# Nanobody mutations against a DUF3572 domain-containing protein from Hyphomicrobiales

Target sequence: MTPEAAETLALEAISFIAGDEDLVAGLFDQTGMGVDELRDALGNADTVGQTLAGVLDYLLMNDEWVLNFAEQVNIAPEKVLSARVALPGGQHWGSI

Starting nanobody, numbered sequentially along the chain: EVQLVESGGGLVQAGGSLRLSCVASGIGANTNFMAWYRQPPGNERDWVATILKNLKLYADSVKGRFTVSRDNAKNTLYLQMNSLEPEDTATYYCWDIIRKIWGQGTLVTVSS

Backbone model:
Amino acid sequence: MTPEAAETLALEAISFIAGDEDLVAGLFDQTGMGVDELRDALGNADTVGQTLAGVLDYLLMNDEWVLNFAEQVNIAPEKVLSARVALPGGQHWGSI
Amino acid sequence: EVQLVESGGGLVQAGGSLRLSCVASGIGANTNFMAWYRQPPGNERDWVATILKNLKLYADSVKGRFTVSRDNAKNTLYLQMNSLEPEDTATYYCWDIIRKIWGQGTLVTVSS
Repeated sequence: MTPEAAETLALEAISFIAGDEDLVAGLFDQTGMGVDELRDALGNADTVGQTLAGVLDYLLMNDEWVLNFAEQVNIAPEKVLSARVALPGGQHWGSI
Repeated sequence: EVQLVESGGGLVQAGGSLRLSCVASGIGANTNFMAWYRQPPGNERDWVATILKNLKLYADSVKGRFTVSRDNAKNTLYLQMNSLEPEDTATYYCWDIIRKIWGQGTLVTVSS
């Protein structure tokens, strides 16, 4: 999976999370980010990739969330991990 | 290669309205994941609004006055600016989050 395709999927994951109030609260609790920190990170070419990796890390904490997200965007659930592997720090997921 | 071109800026009196456009062109261009920023004269670039497909997020300073939208058939991102204030005076830029490119900007001047 290309980095651009992985970033696309991670941005779709933000939209999925934003549609569920419990998931939004959990994302901010787990990452320590608020909406302000997210906006700043997505507007900086140097930080977009790491920020999107963090979003996928959150989603990957729960198999049911991954399955629901994959169904919503019509992809195989395995693609979520593939996207994480293609983003910064992804080698720790795929090659241990 | 994708390019972004903003337009619709100009001089407007306080309380007025403007609609900005950002046209994305080139192979792979789309407006699915975009943002608006603005740079007031002599200041840093500030976030205005973000659109992630159907999700719309706004800076507190523009909530209720500005609306971001897109027309996929035209690959165009819009910023509708209502109830403009002198503090809204800035060069407005669109940002493509995936491709990490800026447009050249369009100047908005709000006179009192």

All structures and changes in binding described here were computed, not measured.

Trial 1. L52I/N54D, both in CDR2, was predicted to bind better than the starting nanobody and became the best design so far. Binder L52 had rested against target I14 and made a backbone hydrogen bond to target S15. Isoleucine gave up that bond but reached both L11 and I14, a hydrophobic patch on a target helix. Binder position 54 had no consistent contact as either residue. Broader nonpolar coverage is a plausible explanation, though neither mutation was tested alone.

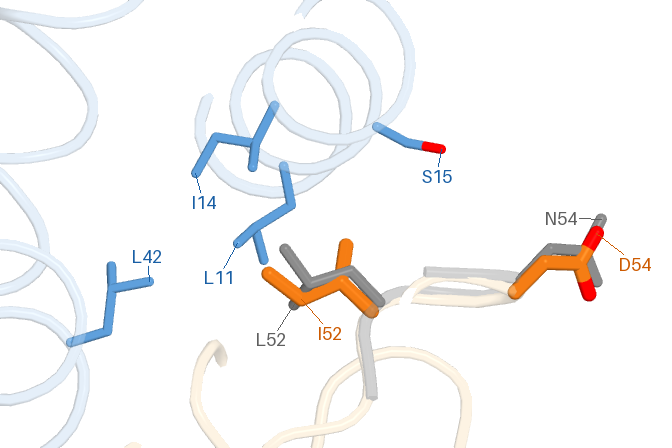
L52I/N54D is shown with target L11, I14, S15 and L42, with old side chains in gray, new ones in orange and target residues in blue. Only one of the repeated predictions is pictured each time, with dashes for its possible hydrogen bonds; a bond that most other predictions lack is treated as absent in the text.

Trial 2. F33K/L57E ranked far worse and was dropped. In CDR1, binder F33 had lain against target T8 and L11, while L57 in CDR2 had no regular partner. The variant could not be placed reliably on the target. A charged lysine is a poor substitute for a ring covering leucine, but the new glutamate may also have contributed.

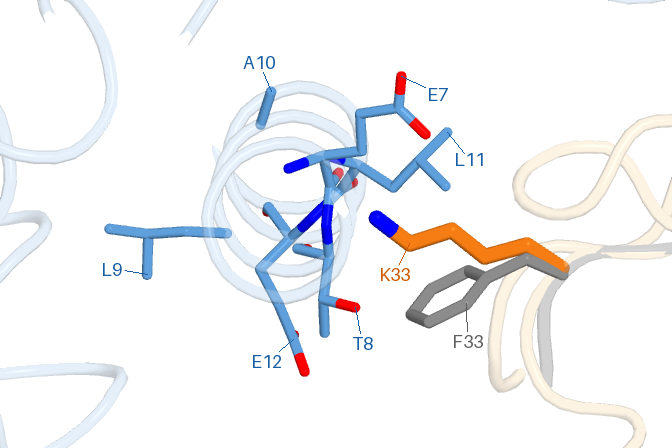
F33K is overlaid on the earlier design's pose, near target T8, L11 and E12.

Trial 3. With K100Q in CDR3, predicted affinity fell sharply, and the mutation was not kept. Binder K100 had formed a salt bridge with target E7 while lying against target A45 and V48. Lysine suits such a site because it has a nonpolar stem and a charged tip. Glutamine is shorter and neutral, which probably explains why the variant had no dependable binding mode.

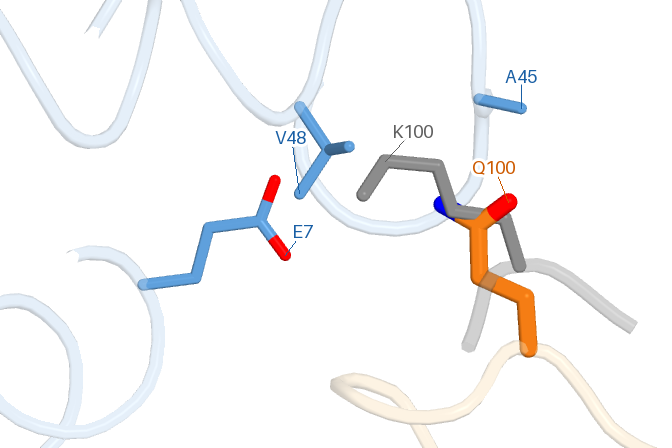
K100Q is shown with target E7, A45 and V48.

Trial 4. I97A, also in CDR3, was predicted to be very harmful and was discarded. Binder I97 had touched both L11 and L42 of the target, linking leucines from separate helical stretches. The modelled complex became uncertain with alanine, whose methyl group is presumably too small to fill that space.

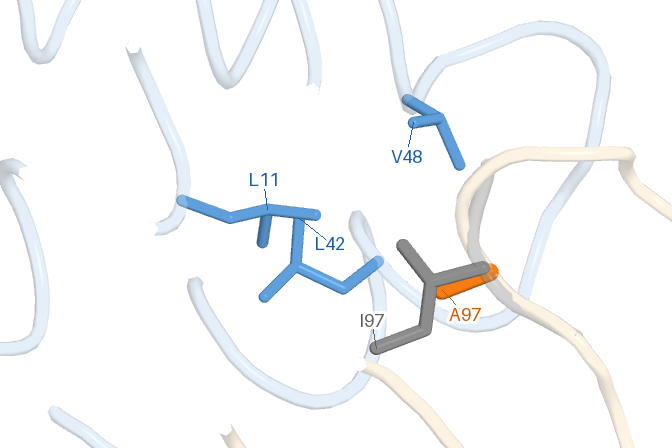
I97A is superimposed on the earlier design's pose beside target L11, L42 and V48.

Trial 5. I97P also ranked far below the best design so far, which stayed unchanged. No reliable pose emerged to show whether anything replaced the contacts with target L11 and L42. Proline is largely nonpolar, but its ring folds back onto the backbone and restricts the loop. Together with alanine, it suggested that this position needs a hydrophobic side chain with enough reach.

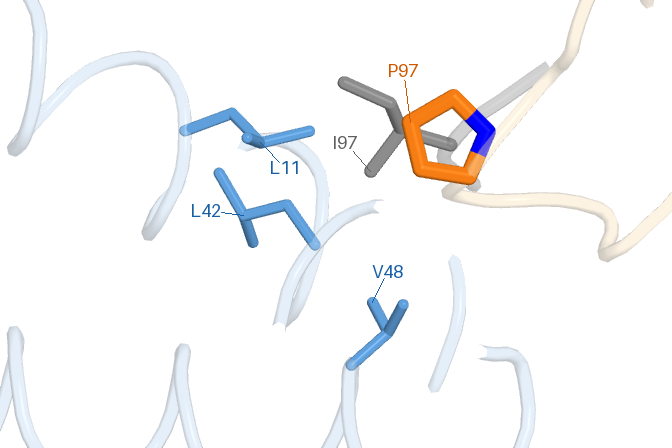
I97P is placed on the earlier design's pose, with target L11, L42 and V48.

Trial 6. F33M/Y58S was predicted to bind much worse and was set aside. It removed the binder's F33 ring from target T8 and L11, along with a CDR2 tyrosine that only grazed target R39. The variant's placement was uncertain. Flexible methionine may cover the helix less well than a flat ring, but its effect could not be separated from that of the serine.

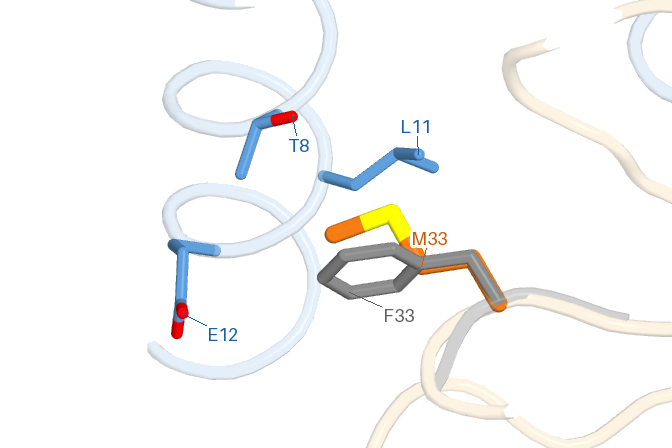
F33M is overlaid on the earlier design's pose next to target T8, L11 and E12.

Trial 7. F33E on its own ranked worse and was not carried forward. Glutamate still touched target L11 but lost target T8, and binder I52 lost its contact with target I14. The likely costs were reduced nonpolar coverage and a negative charge close to target E12.

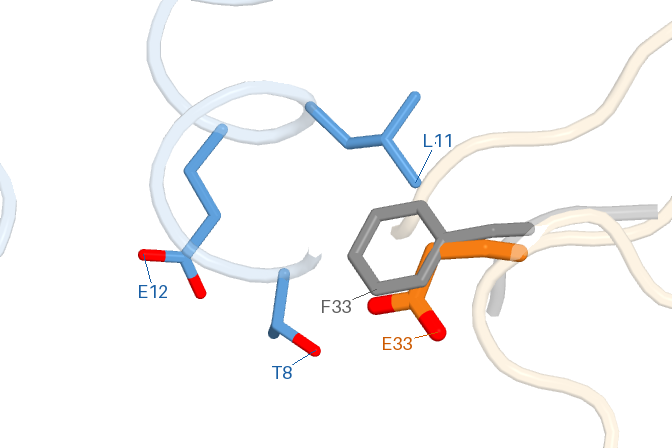
F33E is shown against target T8, L11 and E12.

Trial 8. Predicted affinity fell steeply with L55R in CDR2, so leucine stayed. Binder L55 had covered target A18, further along the helix carrying L11 and I14. The arginine variant gave no trustworthy pose. An alanine methyl offers nothing to pair with a charged group, so this edge of the site seems to prefer a nonpolar partner.

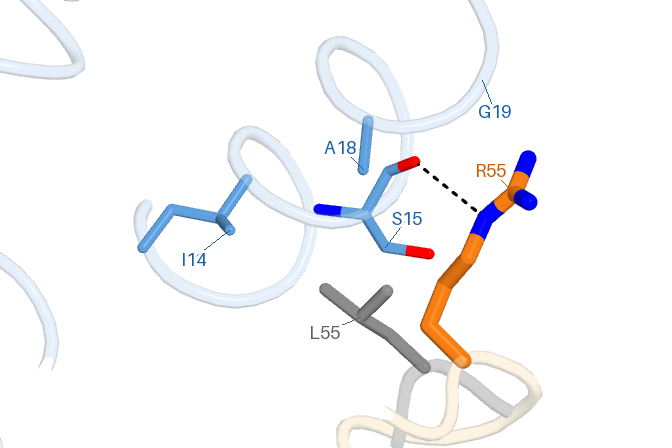
L55R is shown near target I14, S15, A18 and G19.

Trial 9. I52L/I98L was predicted to be harmful and was rejected. Restoring leucine at binder position 52 kept the contact with target I14 but lost target L11. In CDR3, binder I98 had touched target E4, T8 and L11, whereas leucine touched E7 and L11. These isomers differ only in branching, so shape probably mattered. The result agreed with trial 1 in favoring I52, without isolating it.

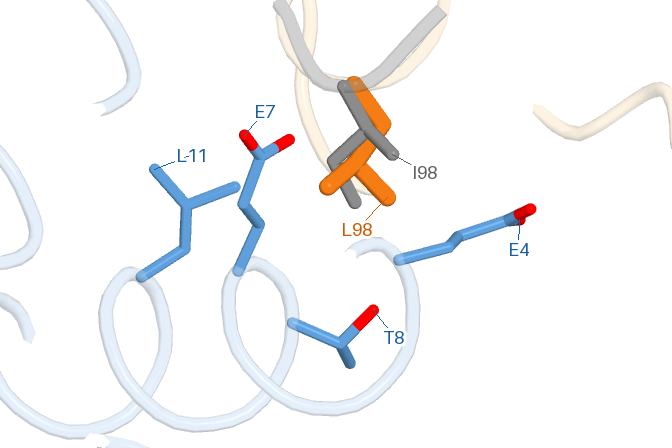
I98L is shown with target E4, E7, T8 and L11.

Trial 10. F33Y was predicted to be harmless but brought no clear gain, and phenylalanine was retained. Tyrosine preserved the contacts with target T8 and L11 and added a hydrogen bond to target E12. Of the replacements tried here, only this aromatic one held its rank, suggesting that the ring was what counted. The new bond may merely have replaced bonds to water.

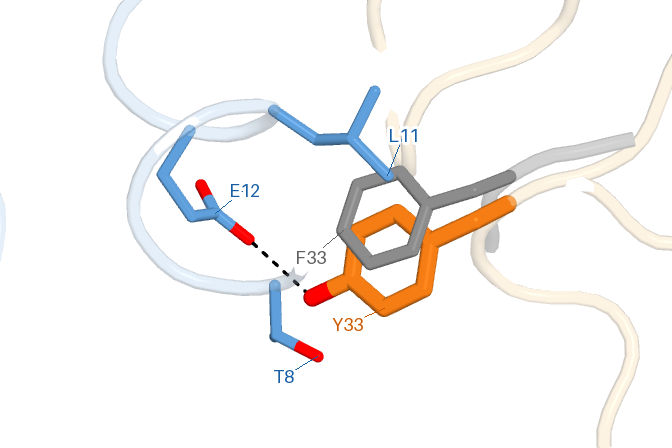
F33Y is shown beside target T8, L11 and E12.

Trial 11. I98V ranked better and joined L52I/N54D in the best design so far. The smaller valine kept the contact with target E4 and let go of target T8 and L11. Elsewhere, binder Y58 gained a backbone hydrogen bond to target R39. Trimming the side chain may have let the nanobody settle differently, but the contacts alone did not establish the reason for the gain.

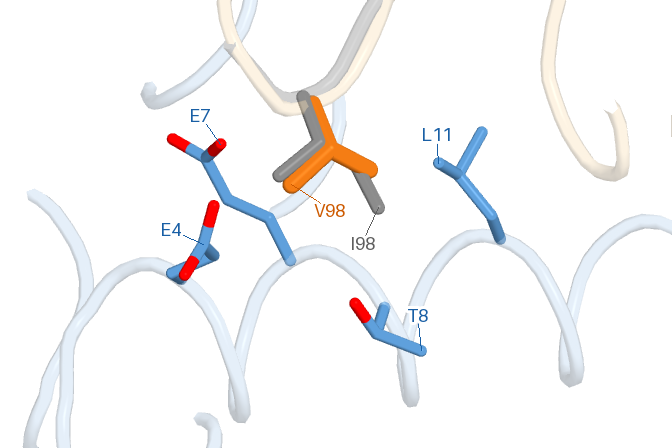
I98V is shown with target E4, E7, T8 and L11.

Trial 12. Y58K left predicted affinity about the same and was not adopted. Lysine had no lasting contact with the target, and the backbone hydrogen bond to target R39 disappeared. Binder framework residue Y37 also lost target G43, and binder L57 lost target R39. These contacts therefore appeared dispensable, making the Y58 bond a doubtful explanation for trial 11.

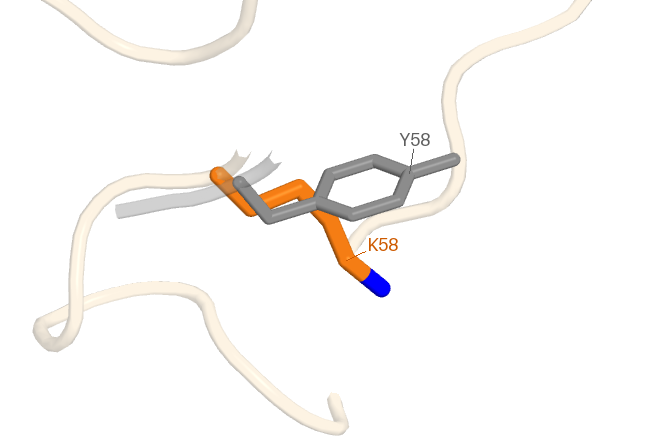
Y58K is shown with no target residue close enough to be drawn.

Trial 13. The I52R variant was predicted to bind far worse and went no further. Binder I52 had sat against target L11 and I14, and with arginine the complex could not be modelled with confidence. A long, charged side chain would probably crowd this hydrophobic patch and be partly shielded from water.

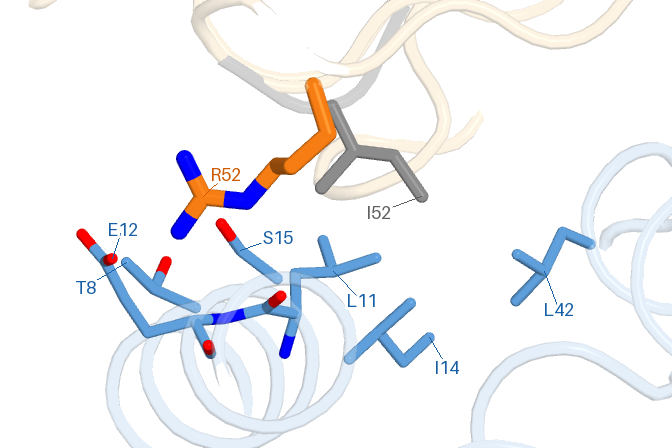
I52R is laid over the earlier design's pose, near target L11, I14, S15 and L42.

Trial 14. K53R in CDR2 was predicted to be helpful and was added to the best design so far. Like lysine, arginine lay against target E12 and formed a salt bridge with it. Its flat guanidinium group may pair better with the carboxylate, although the contacts themselves showed no gain. Binder Y37 lost target G43, and binder L57 and Y58 lost target R39, again suggesting that these contacts mattered little.

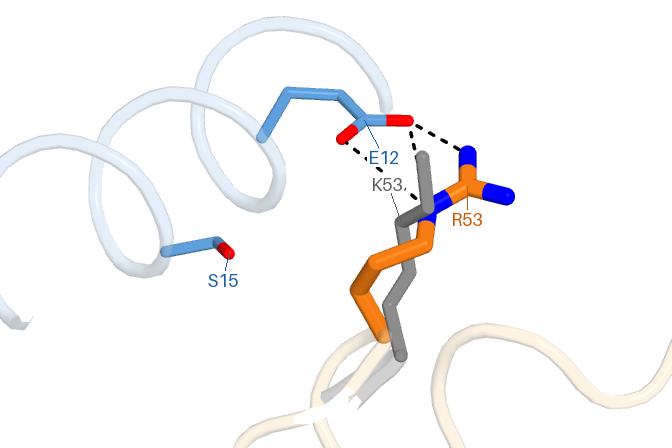
K53R is shown with target E12 and S15.

Trial 15. I52R, now tried alongside V98 and R53, again ranked far worse and was discarded. The isoleucine contacts with target L11 and I14 gave way to an uncertain pose, as before. Arginine was thus favored at binder position 53, facing a glutamate, and disfavored one residue away, facing hydrocarbon. The target's many acidic residues did not seem to make positive charge useful everywhere.

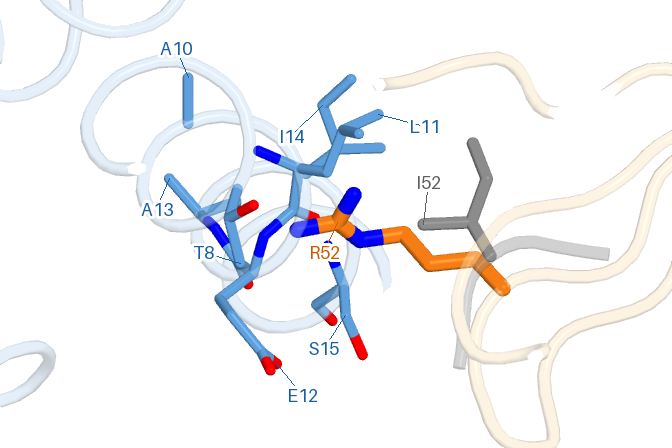
I52R is superimposed on the earlier design's pose, with target L11, E12, I14 and S15.

Trial 16. Predicted affinity fell with T50Y in CDR2, and threonine was kept. Binder T50 had only brushed target R39. Tyrosine pressed against target R39 and L42 and hydrogen-bonded to the backbone of target R39 and G43, but binder I97 lost its contact with L42. The bulky ring may have displaced a more valuable hydrophobic contact, outweighing its own additions.

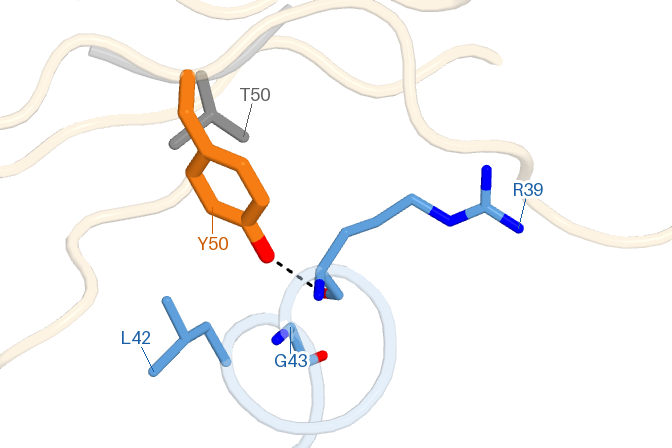
T50Y is shown against target R39, L42 and G43.

Trial 17. L55I/W95L was predicted to be strongly harmful and was not retained. Binder L55 had covered target A18. In CDR3, binder W95 had lain against target G43 and A45 and hydrogen-bonded to the backbone of target L42. The variant had no reliable placement. Leucine lacks both the broad face and the ring NH of tryptophan, a likely cost, though altered branching at position 55 could also have mattered.

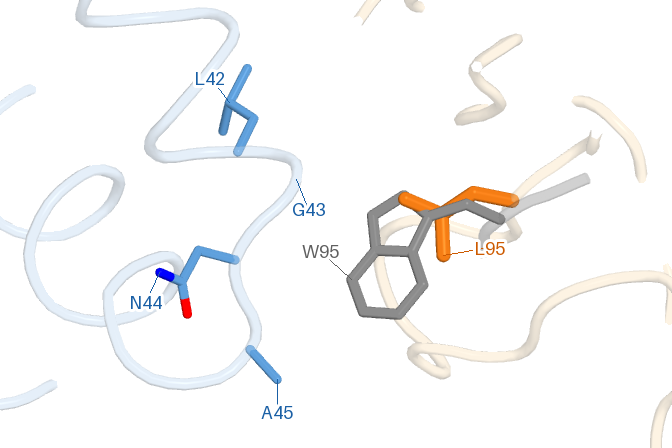
W95L is shown with target L42, G43, N44 and A45.

Trial 18. I52L/L55G ranked far worse, leaving the best design so far unchanged. Binder I52 had covered target L11 and I14, and binder L55 had covered target A18. No convincing pose was found for the variant. Glycine removes a side chain and loosens the loop, while leucine at position 52 had missed L11 in earlier models. Either change could have weakened the fit along this helix.

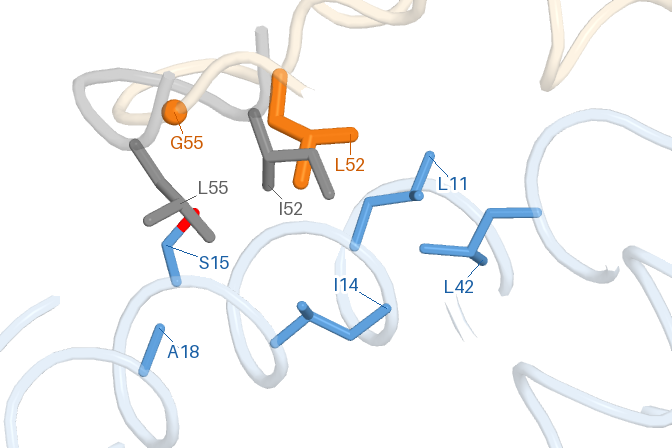
I52L/L55G is shown near target L11, I14, S15, A18 and L42.

The best design overall came from trial 14 and carried L52I/K53R/N54D/I98V. It was predicted to bind far better than the starting nanobody, with a confidently modelled interface.

Final sequence: EVQLVESGGGLVQAGGSLRLSCVASGIGANTNFMAWYRQPPGNERDWVATIIRDLKLYADSVKGRFTVSRDNAKNTLYLQMNSLEPEDTATYYCWDIVRKIWGQGTLVTVSS

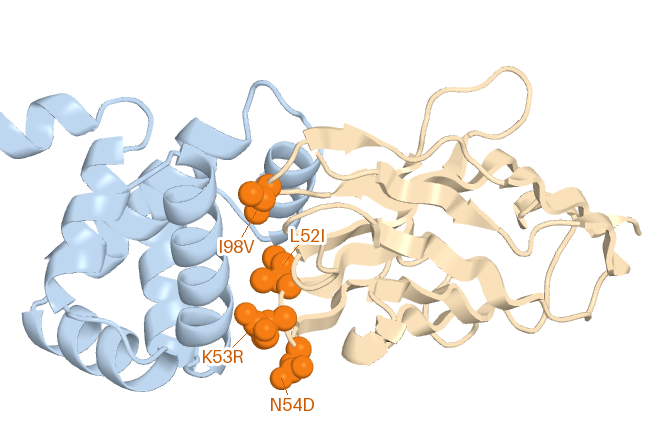
The final complex is shown with the target in pale blue, the binder in pale orange and the side chains that differ from the start as orange spheres.

The predictions favored a hydrophobic center around target L11, I14 and L42. On the binder, that meant an aromatic ring at position 33, isoleucine at 52 and 97, and leucine at 55 over target A18. Positive charges were favored where they met target glutamates, with R53 at E12 and K100 at E7. Beside target E4, binder position 98 did best with a small valine. Binder W95 against target L42, G43 and A45 looked worth preserving, although it was never changed alone. Framework W47 contacted target R39 in the final model but was untested.

The predictions argued against putting charge at binder positions 33, 52 or 55, shortening I97, neutralizing K100 or placing a bulky ring at 50. Extra hydrogen bonds did not reliably help, and the modelled gains came with conservative changes to side chains already at the interface.